# Designing an antibody Fv against a DUF4176 protein

The target is a DUF4176 domain-containing protein from Aggregatibacter kilianii: MLPLGSVVRLKDSIENAKLLIIARLVVVERDGVEGYFEYAACPHAIGANEKVFFYFNEEDILHIYFKGYVDEIELELNQLHEDTIRKTKLPRLKIRK

The starting Fv is: VH: QVQLVQSGAEVKKPGSSVKVSCKASGGTSSNIDISWVRQAPGQGLEWMGWINADEGKINYAQKFQGRVIITADESSNTAYMELNSLKSEDTAVYYCAKDRDYYDDGGYSSSGRGFAIWGQGTMVTVSS VL: DIVLTQTPLSLPVSLGDQASISCRSSQSLLHQSIPTWYHWYLQKPGQSPKLLIYKTSKRASGVPDRFSGSGSGTDFTLKISRVEAEDLGVYFCSQEDMTGTTTFGAGTKLELK

Predicted complex (target, then binder):
């Protein structure tokens, strides 16, 4: 998984081309279904001020402009998050279109 | 609603093994999605592990890793917990428990809902 | 490793009293990075535990509205607005994480003065 602070562009993006990843393993309810997305991001230029968040998965990323800060804790987090994905009962949600 | 019925009490010697059964009946789902929780006399609750038979997933508490084996038989709608190399401190009531079926709540999810349904408990006594 | 600390461990009450039980989690920075949920259970003598509250504040089926849950982050509270005789027993808080791994607090005994 990408580190927090990574800046990406999604496939078929129409509006903001650059998204700042601010959360990982995000649980949401959509159409009566509780599941998760691998990433939540806000528009890079605006940040979280407008509380507009985009939820997506690794497969939805077209381009990585910047990879966030990586240290020993980030490497441990990656292992923990991959183990969590393997063990969870929650379905992985997919973006619409 | 779903009921969980466990096998009867057992008395075991140190170094032996015990296998407790938990049969699910009723409800609208046949998926075996069962957790095991134990309680020593006068003590609190201790989660041991979990199985989801439909997804072929098993998760053990670190404390019991290597000693506990959780299995399921979907044809009889029964889960099993086997604890090996028994010691006197393994004397406890062993519960099976499950989340409520998604369809009963009108939603879709089996996580984050706690244990709504519990078996009656199985006393396992380990004595020298 | 996660630790759930309940306070108080024993809560003497009179029937009709309001009761409040606290649960505080202490967990690693790593474990804080995955989704978790908090629940409350009541165990009466000789009985299996009974789910009271799930996801911090949602009452389980058949639980009276005198029970309420609240909290955020690492601090969670169960309140009983008017204690009845059937409410006596041991209350456990628990944390469930996204893997289904569950941890229980040590319990709070609600008992008559």
């Amino acid at each position: 998984m990408l580190p927090l602070g990574s800046v990406v562009r999604l496939k078929d993006s129409i509006e903001n081309a650059k998204l700042l990843i601010i959360a990982r393993l995000v649980v949401v309810e959509r159409d009566g279904v509780e599941g998760y997305f691998e990433y939540a991001a806000c528009p890079h230029a605006i940040g979280a001020n407008e509380k507009v968040f985009f939820y997506f998965n690794e497969e939805d990323i077209l381009h990585i402009y910047f990879k966030g800060y990586v240290d020993e804790i980030e490497l441990e987090l990656n292992q923990l998050h991959e183990d969590t994905i393997r063990k969870t009962k929650l379905p992985r949600l997919k973006i619409r279109k | 609603q779903v009921q969980l019925v466990q096998s009867g009490a057992e008395v075991k010697k140190p170094g032996s093994s015990v296998k407790v059964s938990c049969k699910a009946s009723g409800g609208t789902s046949s998926n075996i999605d069962i957790s095991w929780v134990r309680q020593a006399p006068g003590q609190g609750l201790e989660w041991m592990g979990w199985i989801n038979a439909d997804e072929g997933k098993i998760n053990y508490a670190q404390k019991f890793q290597g000693r506990v084996i959780i299995t399921a038989d979907e044809s009889s709608n029964t889960a099993y917990m086997e604890l090996n190399s028994l010691k006197s401190e393994d004397t406890a009531v062993y519960y099976c428990a499950k989340d409520r079926d998604y369809y009963d709540d009108g939603g879709y999810s089996s996580s984050g809902r706690g244990f709504a349904i519990w078996g009656q408990g199985t006393m396992v006594t380990v004595s020298s | 490793d996660i630790v759930l600390t309940q306070t108080p461990l024993s809560l003497p009450v009179s029937l009709g009293d309001q009761a409040s039980i606290s649960c505080r989690s202490s967990q690693s920075l790593l474990h804080q990075s995955i989704p978790t949920w908090y629940h409350w259970y009541l165990q009466k003598p000789g009985q299996s535990p009974k789910l009271l509250i799930y996801k911090t504040s949602k009452r389980a089926s058949g639980v009276p509205d005198r029970f309420s849950g609240s909290g955020s982050g690492t601090d969670f509270t169960l309140k009983i607005s008017r204690v009845e005789a059937e409410d006596l027993g041991v209350y456990f808080c628990s944390q469930e994480d996204m893997t289904g791994t569950t941890t229980f607090g040590a319990g709070t005994k609600l008992e008559l003065k």

The site spans target strands carrying Val27, Val33 and Glu34, a helical surface including Leu77, Leu80 and His81, and a loop bearing Lys89, Leu90 and Pro91. Binder residues are marked VH or VL and numbered sequentially along each chain; unmarked residues belong to the target. All structures and outcomes here are computed rather than measured. Each mutant is built on, and compared with, the best design so far, called the incumbent.

## 1. What do VH p.Asp33Asn and VL p.Ser33Ala do?

The mutant ranks worse. Neutralizing VH Asp33 in CDR-H1 removes its salt bridge to Lys89, while alanine in CDR-L1 lacks the hydroxyl that bonds to His81. Either loss could be responsible.

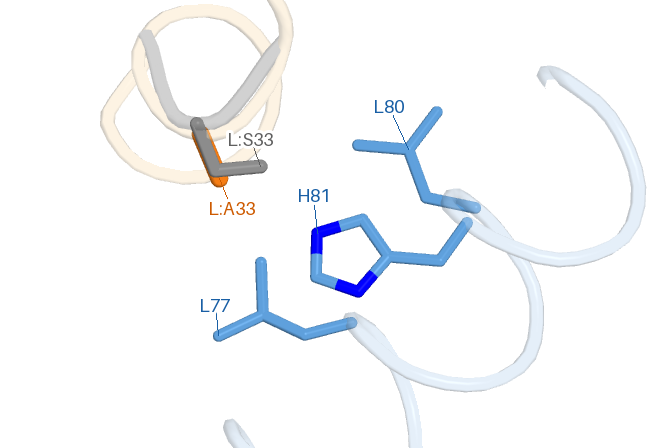
VL p.Ser33Ala with Leu77, Leu80 and His81, showing the old side chain in gray, the new in orange and target residues in blue. Throughout, dashed lines are the polar contacts of just the one model drawn; the text follows the consensus of the predictions, so the two can differ.

## 2. How do VH p.Glu55Ser and p.Ser109Met fare with VL p.Leu30Ile and p.Ser33Asn?

They rank far worse. VL Ile30 extends its packing to Ile73, but VH Met109 gives up a hydrogen bond to Glu34, and VL Asn33 trades the His81 bond for contact with Leu77. VH position 55 loses only glancing contacts. No single cause can be separated out.

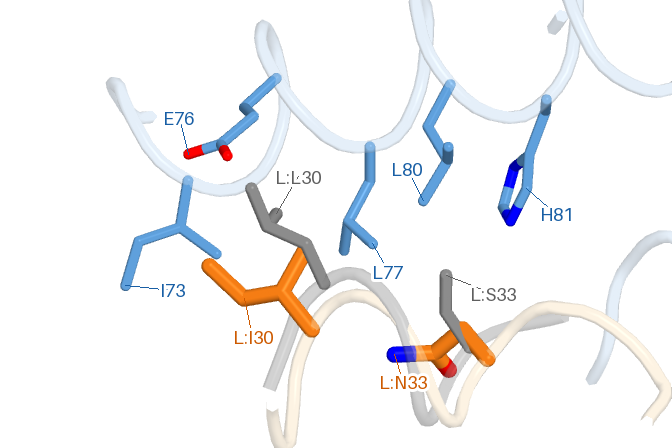
VL p.Leu30Ile and p.Ser33Asn with Ile73, Glu76, Leu77 and His81.

## 3. What follows from VH p.Asp33Gln and VL p.His31Trp?

This pair underperforms in silico. The tryptophan rests against Leu80, but uncharged glutamine cannot keep the Lys89 salt bridge. VH Lys57 also loses its bond to the Arg86 backbone, and VL Trp37 leaves Leu90.

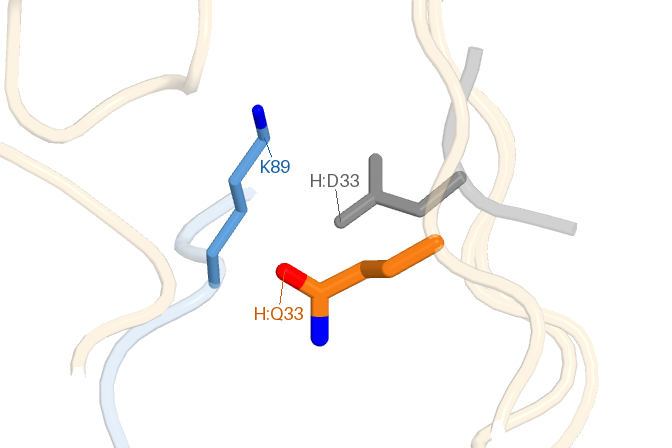
VH p.Asp33Gln with Lys89.

## 4. What happens with VH p.Ser109Tyr and p.Gly112Ile?

The mutant ranks better and becomes the incumbent. In CDR-H3, tyrosine exchanges a Glu34 hydrogen bond for packing against Val33, and isoleucine reaches Leu90 where glycine had no lasting contact. Covering these nonpolar side chains plausibly explains the joint gain. Lys89 also switches salt-bridge partners, from VH Asp33 to VL Glu96, and gains a backbone bond with VL Met98.

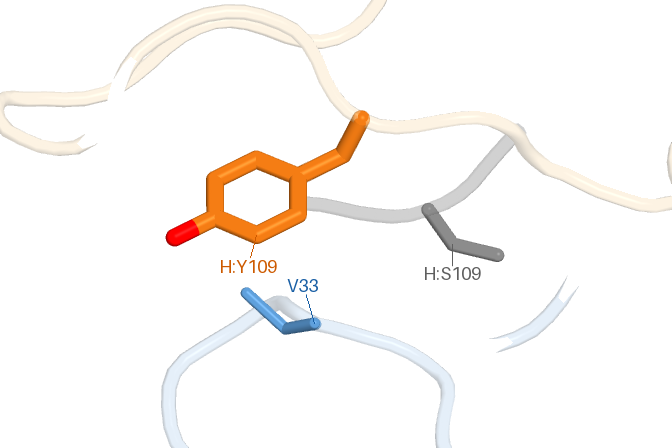
VH p.Ser109Tyr with Val33, the old binder overlaid on the new pose.

## 5. How does VH p.Asn59Asp fare with VL p.Ser33Tyr, p.Ile34Val and p.Met98His?

This is a far poorer predicted binder. No reliable pose emerges, so its contacts are unknown. In the incumbent, VL Met98 of CDR-L3 nestles among Leu25, Tyr36, Thr84 and Thr88. A rigid, polar histidine may fit badly there, though the other mutations could also contribute.

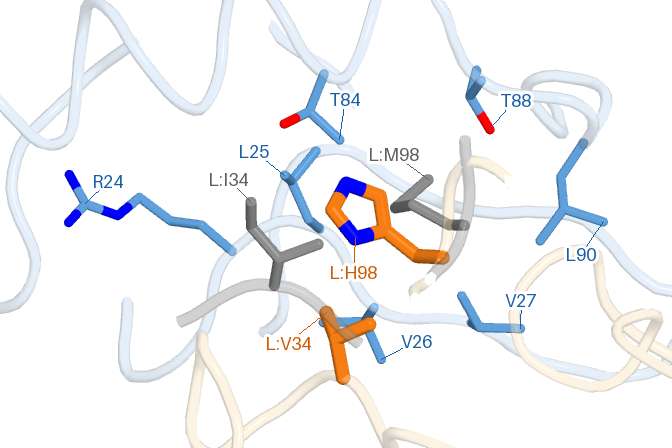
VL p.Met98His and p.Ile34Val overlaid on the earlier pose, with Leu25, Val27, Thr84, Thr88 and Leu90.

## 6. What do VH p.Ser111Tyr and VL p.Ile34Arg do?

They rank far worse. The contacts do not explain it: tyrosine still bonds to Glu34, through its backbone, and arginine keeps Leu80 while adding an Asp83 salt bridge and a Thr84 hydrogen bond. Crowding in CDR-H3 or partial burial of a charge may be the cost.

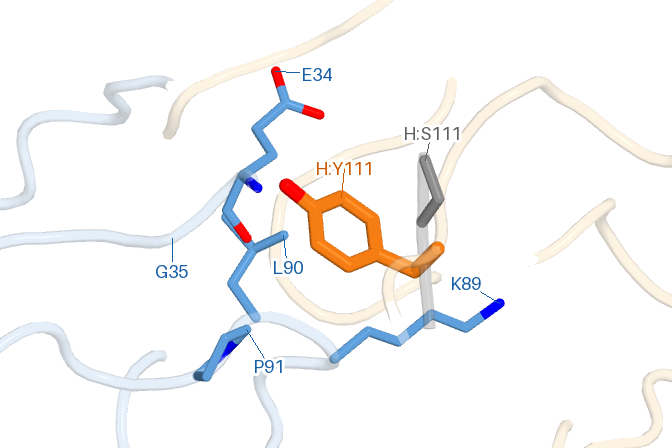
VH p.Ser111Tyr with Glu34, Lys89, Leu90 and Pro91.

## 7. What does VL p.Ile34Gln do alone?

It underperforms in silico. Glutamine retains Leu80 and bonds to His81 and Thr84, but its neighbors lose out: VL Ser33 releases His81, and VL Pro35 leaves Leu25. Isoleucine probably suits this helical surface because it packs without stripping water from a polar group.

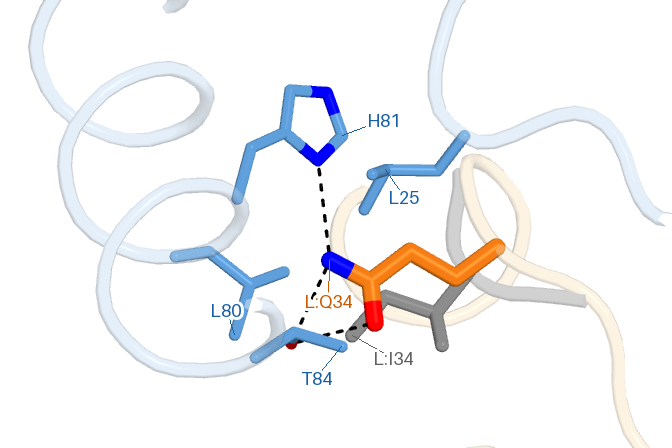
VL p.Ile34Gln with Leu25, Leu80, His81 and Thr84.

## 8. How does VH p.Tyr109His compare?

It ranks about the same, so tyrosine stays. Both rings lie against Val33, suggesting that this contact does not require tyrosine specifically.

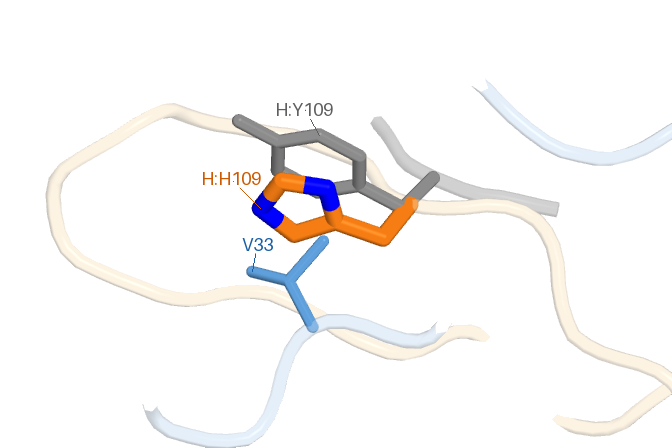
VH p.Tyr109His with Val33.

## 9. What comes of VH p.Asn59Thr, p.Asp104Tyr and p.Ser111Asp with VL p.Ile34Arg?

The mutant ranks far worse, and its placement is too uncertain to assign contacts. VH Ser111 bonds to Glu34 in the incumbent, so aspartate there could be repelled. VL Arg34 again accompanies a large drop, though it is not tested alone.

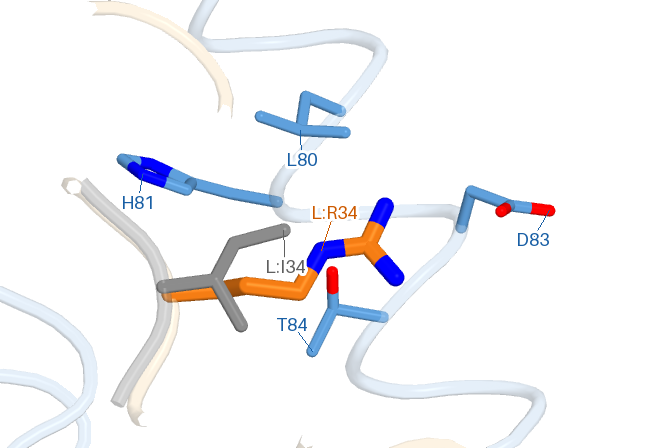
VL p.Ile34Arg with Leu80, His81, Asp83 and Thr84.

## 10. How do VH p.Glu55Gln, p.Tyr102Asn, p.Asp104Tyr and p.Arg113Gln fare?

Together they outperform the incumbent in silico and are all carried forward. None of the old residues engages the target consistently. Now VH Tyr104 lies against Val33, Pro91 and Leu93 and bonds to the Lys94 backbone, while VH Asn102 bonds to the Glu34 backbone. The glutamines make little or no contact.

Nearby, VH Tyr109 gains Leu90 and Pro91, and VH Ser110 pairs its backbone with that of Lys89. Broader coverage by CDR-H3 is the likely benefit.

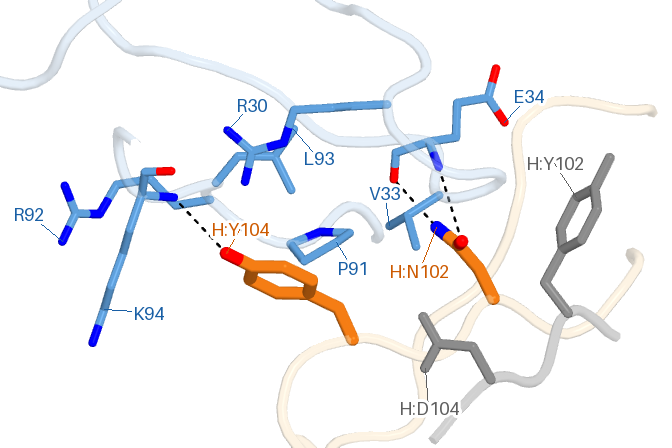
VH p.Asp104Tyr and p.Tyr102Asn with Val33, Glu34, Pro91, Leu93 and Lys94, the old binder overlaid on the new pose.

## 11. What happens with VH p.Asn102Tyr and VL p.Glu96Arg?

The result is a poorer predicted binder. Tyrosine keeps the Glu34 backbone bond and adds packing, so suspicion falls on arginine, which replaces a salt bridge with a positive charge beside Lys89. That lysine turns to VH Asp33 and VH Gln55, losing its bonds to VH Ser110, VH Ser111 and VL Met98.

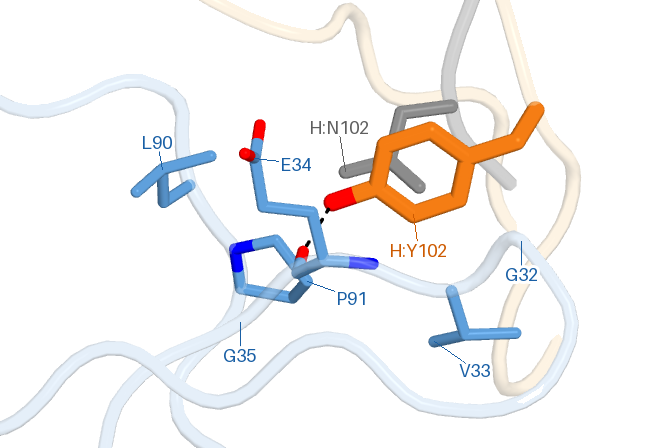
VH p.Asn102Tyr with Val33, Glu34 and Pro91.

## 12. What does VH p.Tyr104Phe change?

The ranking is essentially unchanged, and tyrosine is retained. Phenylalanine loses the Lys94 hydrogen bond but still covers Val33, Pro91 and Leu93, so the ring appears to matter more than the hydroxyl.

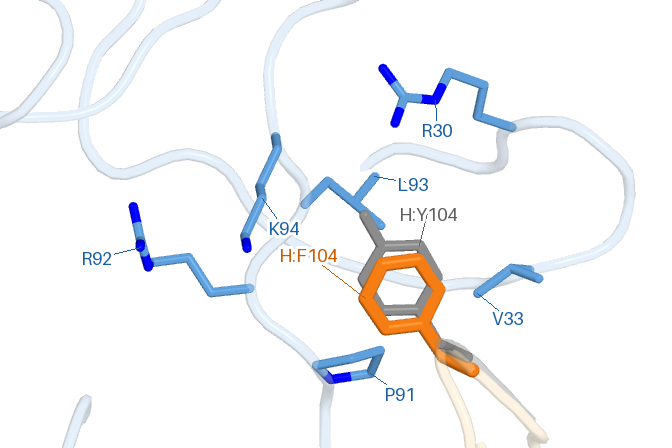
VH p.Tyr104Phe with Val33, Pro91, Leu93 and Lys94.

## 13. Where does VH p.Asn59Leu rank?

It is about level with the incumbent and is not adopted. Either side chain at this CDR-H2 position rests against Lys87, and an added bond from VH Ser110 to Lys89 brings no evident advantage.

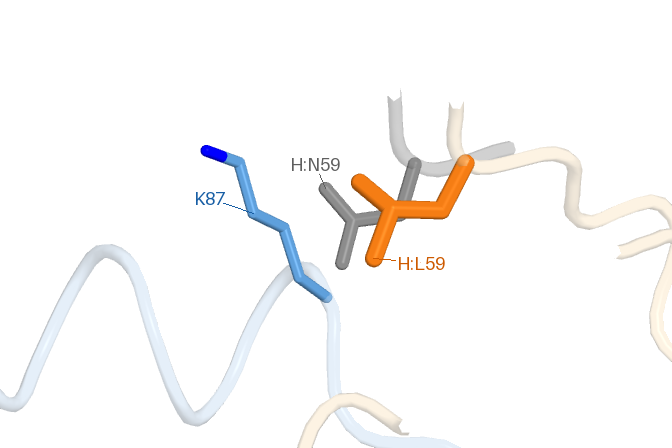
VH p.Asn59Leu with Lys87.

## 14. How does VH p.Ile112Leu compare?

It ranks worse. Both isomers contact Lys89 and Leu90 and bond through their backbone to Glu34, but neighboring VH Ser111 loses its backbone bond to Lys89. Isoleucine branches closer to the main chain, which may help shape the loop.

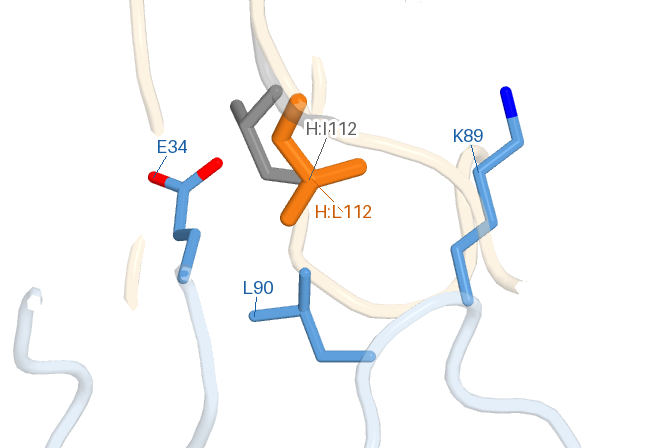
VH p.Ile112Leu with Glu34, Lys89 and Leu90.

## 15. What do VH p.Asn102Leu and p.Tyr103Asn do with VL p.Ser33Lys and p.Ile34Thr?

They underperform in silico. VH Leu102 loses the Glu34 backbone bond, while VH position 103 only grazes Val33 either way. VL Lys33 swaps the His81 bond for packing against Leu77 and Leu80, and VL Thr34 leaves Leu80. VL Leu30 and VL Pro35 also shed contacts, so the cost may be spread over both chains.

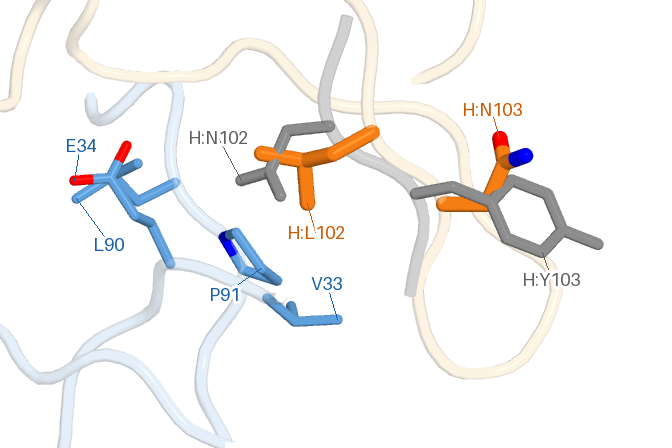
VH p.Asn102Leu and p.Tyr103Asn with Val33, Glu34, Leu90 and Pro91.

## 16. What follows from VH p.Ser111Gly?

This mutant is a better predicted binder and takes over as incumbent. The backbone bond to Lys89 survives without a side chain. VH Arg100 gains a bond to the Gly32 backbone, although VH Ile112 stops packing against Lys89. Glycine's small size and backbone freedom may let the loop settle more comfortably.

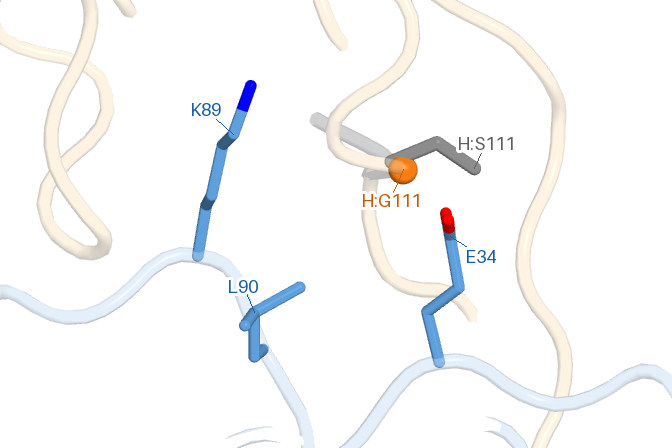
VH p.Ser111Gly with Glu34, Lys89 and Leu90.

## 17. How do VH p.Tyr104Asp and VL p.Gly100Pro fare?

The pair ranks worse. Proline makes closer contact with Lys89, but aspartate abandons Val33, Pro91, Leu93 and Lys94. VH Arg100 and VH Asn102 also lose their bonds to the target backbone. A carboxylate probably suits that nonpolar patch poorly, though proline may share the blame.

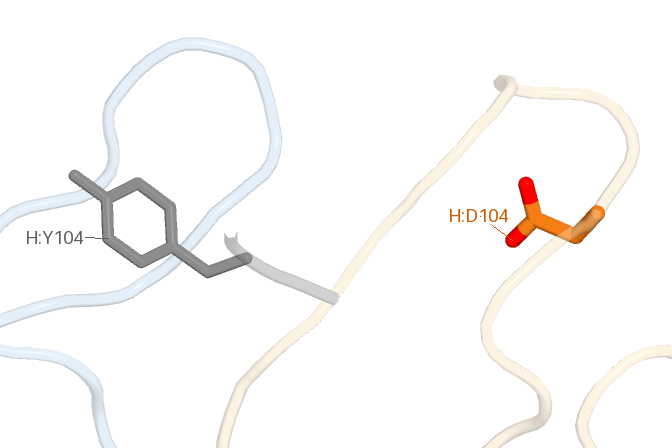
VH p.Tyr104Asp, the old binder overlaid on the new pose, with no target residue near enough to draw.

## What does this target want from a binder?

Mutant 16 is the best overall, ranking far better than the start, with a confidently predicted interface. It carries VH p.Glu55Gln, p.Tyr102Asn, p.Asp104Tyr, p.Ser109Tyr, p.Ser111Gly, p.Gly112Ile and p.Arg113Gln, with VL unchanged.

Its sequence is: VH: QVQLVQSGAEVKKPGSSVKVSCKASGGTSSNIDISWVRQAPGQGLEWMGWINADQGKINYAQKFQGRVIITADESSNTAYMELNSLKSEDTAVYYCAKDRDNYYDGGYYSGIQGFAIWGQGTMVTVSS VL: DIVLTQTPLSLPVSLGDQASISCRSSQSLLHQSIPTWYHWYLQKPGQSPKLLIYKTSKRASGVPDRFSGSGSGTDFTLKISRVEAEDLGVYFCSQEDMTGTTTFGAGTKLELK

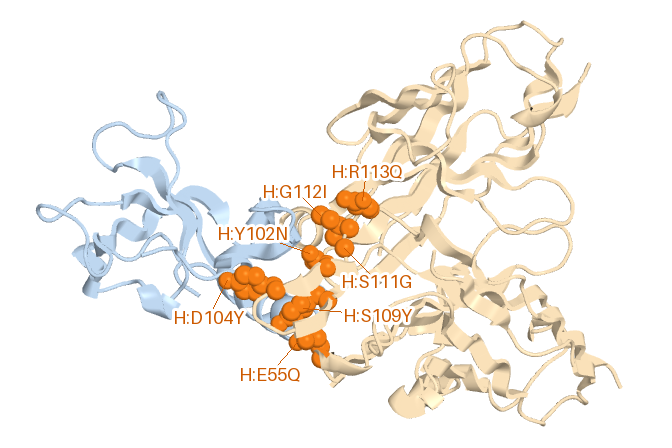
The final complex, with the target pale blue, the binder pale orange and side chains that differ from the start as orange spheres.

The predictions favor a CDR-H3 that covers Val33, Leu90, Pro91 and Leu93, with aromatic rings at VH 104 and 109 and isoleucine rather than leucine at VH 112. Glycine is preferred at VH 111. Polar partners surround this packing: VH Asp99 and VL Glu96 pair with Lys89, VH Arg100 and VL Lys55 pair with Glu34, and VH Asn102 bonds to the Glu34 backbone.

Along the helical surface, the predictions favor keeping nonpolar VL Ile34 and, on evidence from combined mutations only, VL Met98 and the small hydroxyl of VL Ser33. They argue against polar replacements at VL 34 and, less directly, against positive charge at VL 96, aspartate at VH 104, and bulk or charge at VH 111.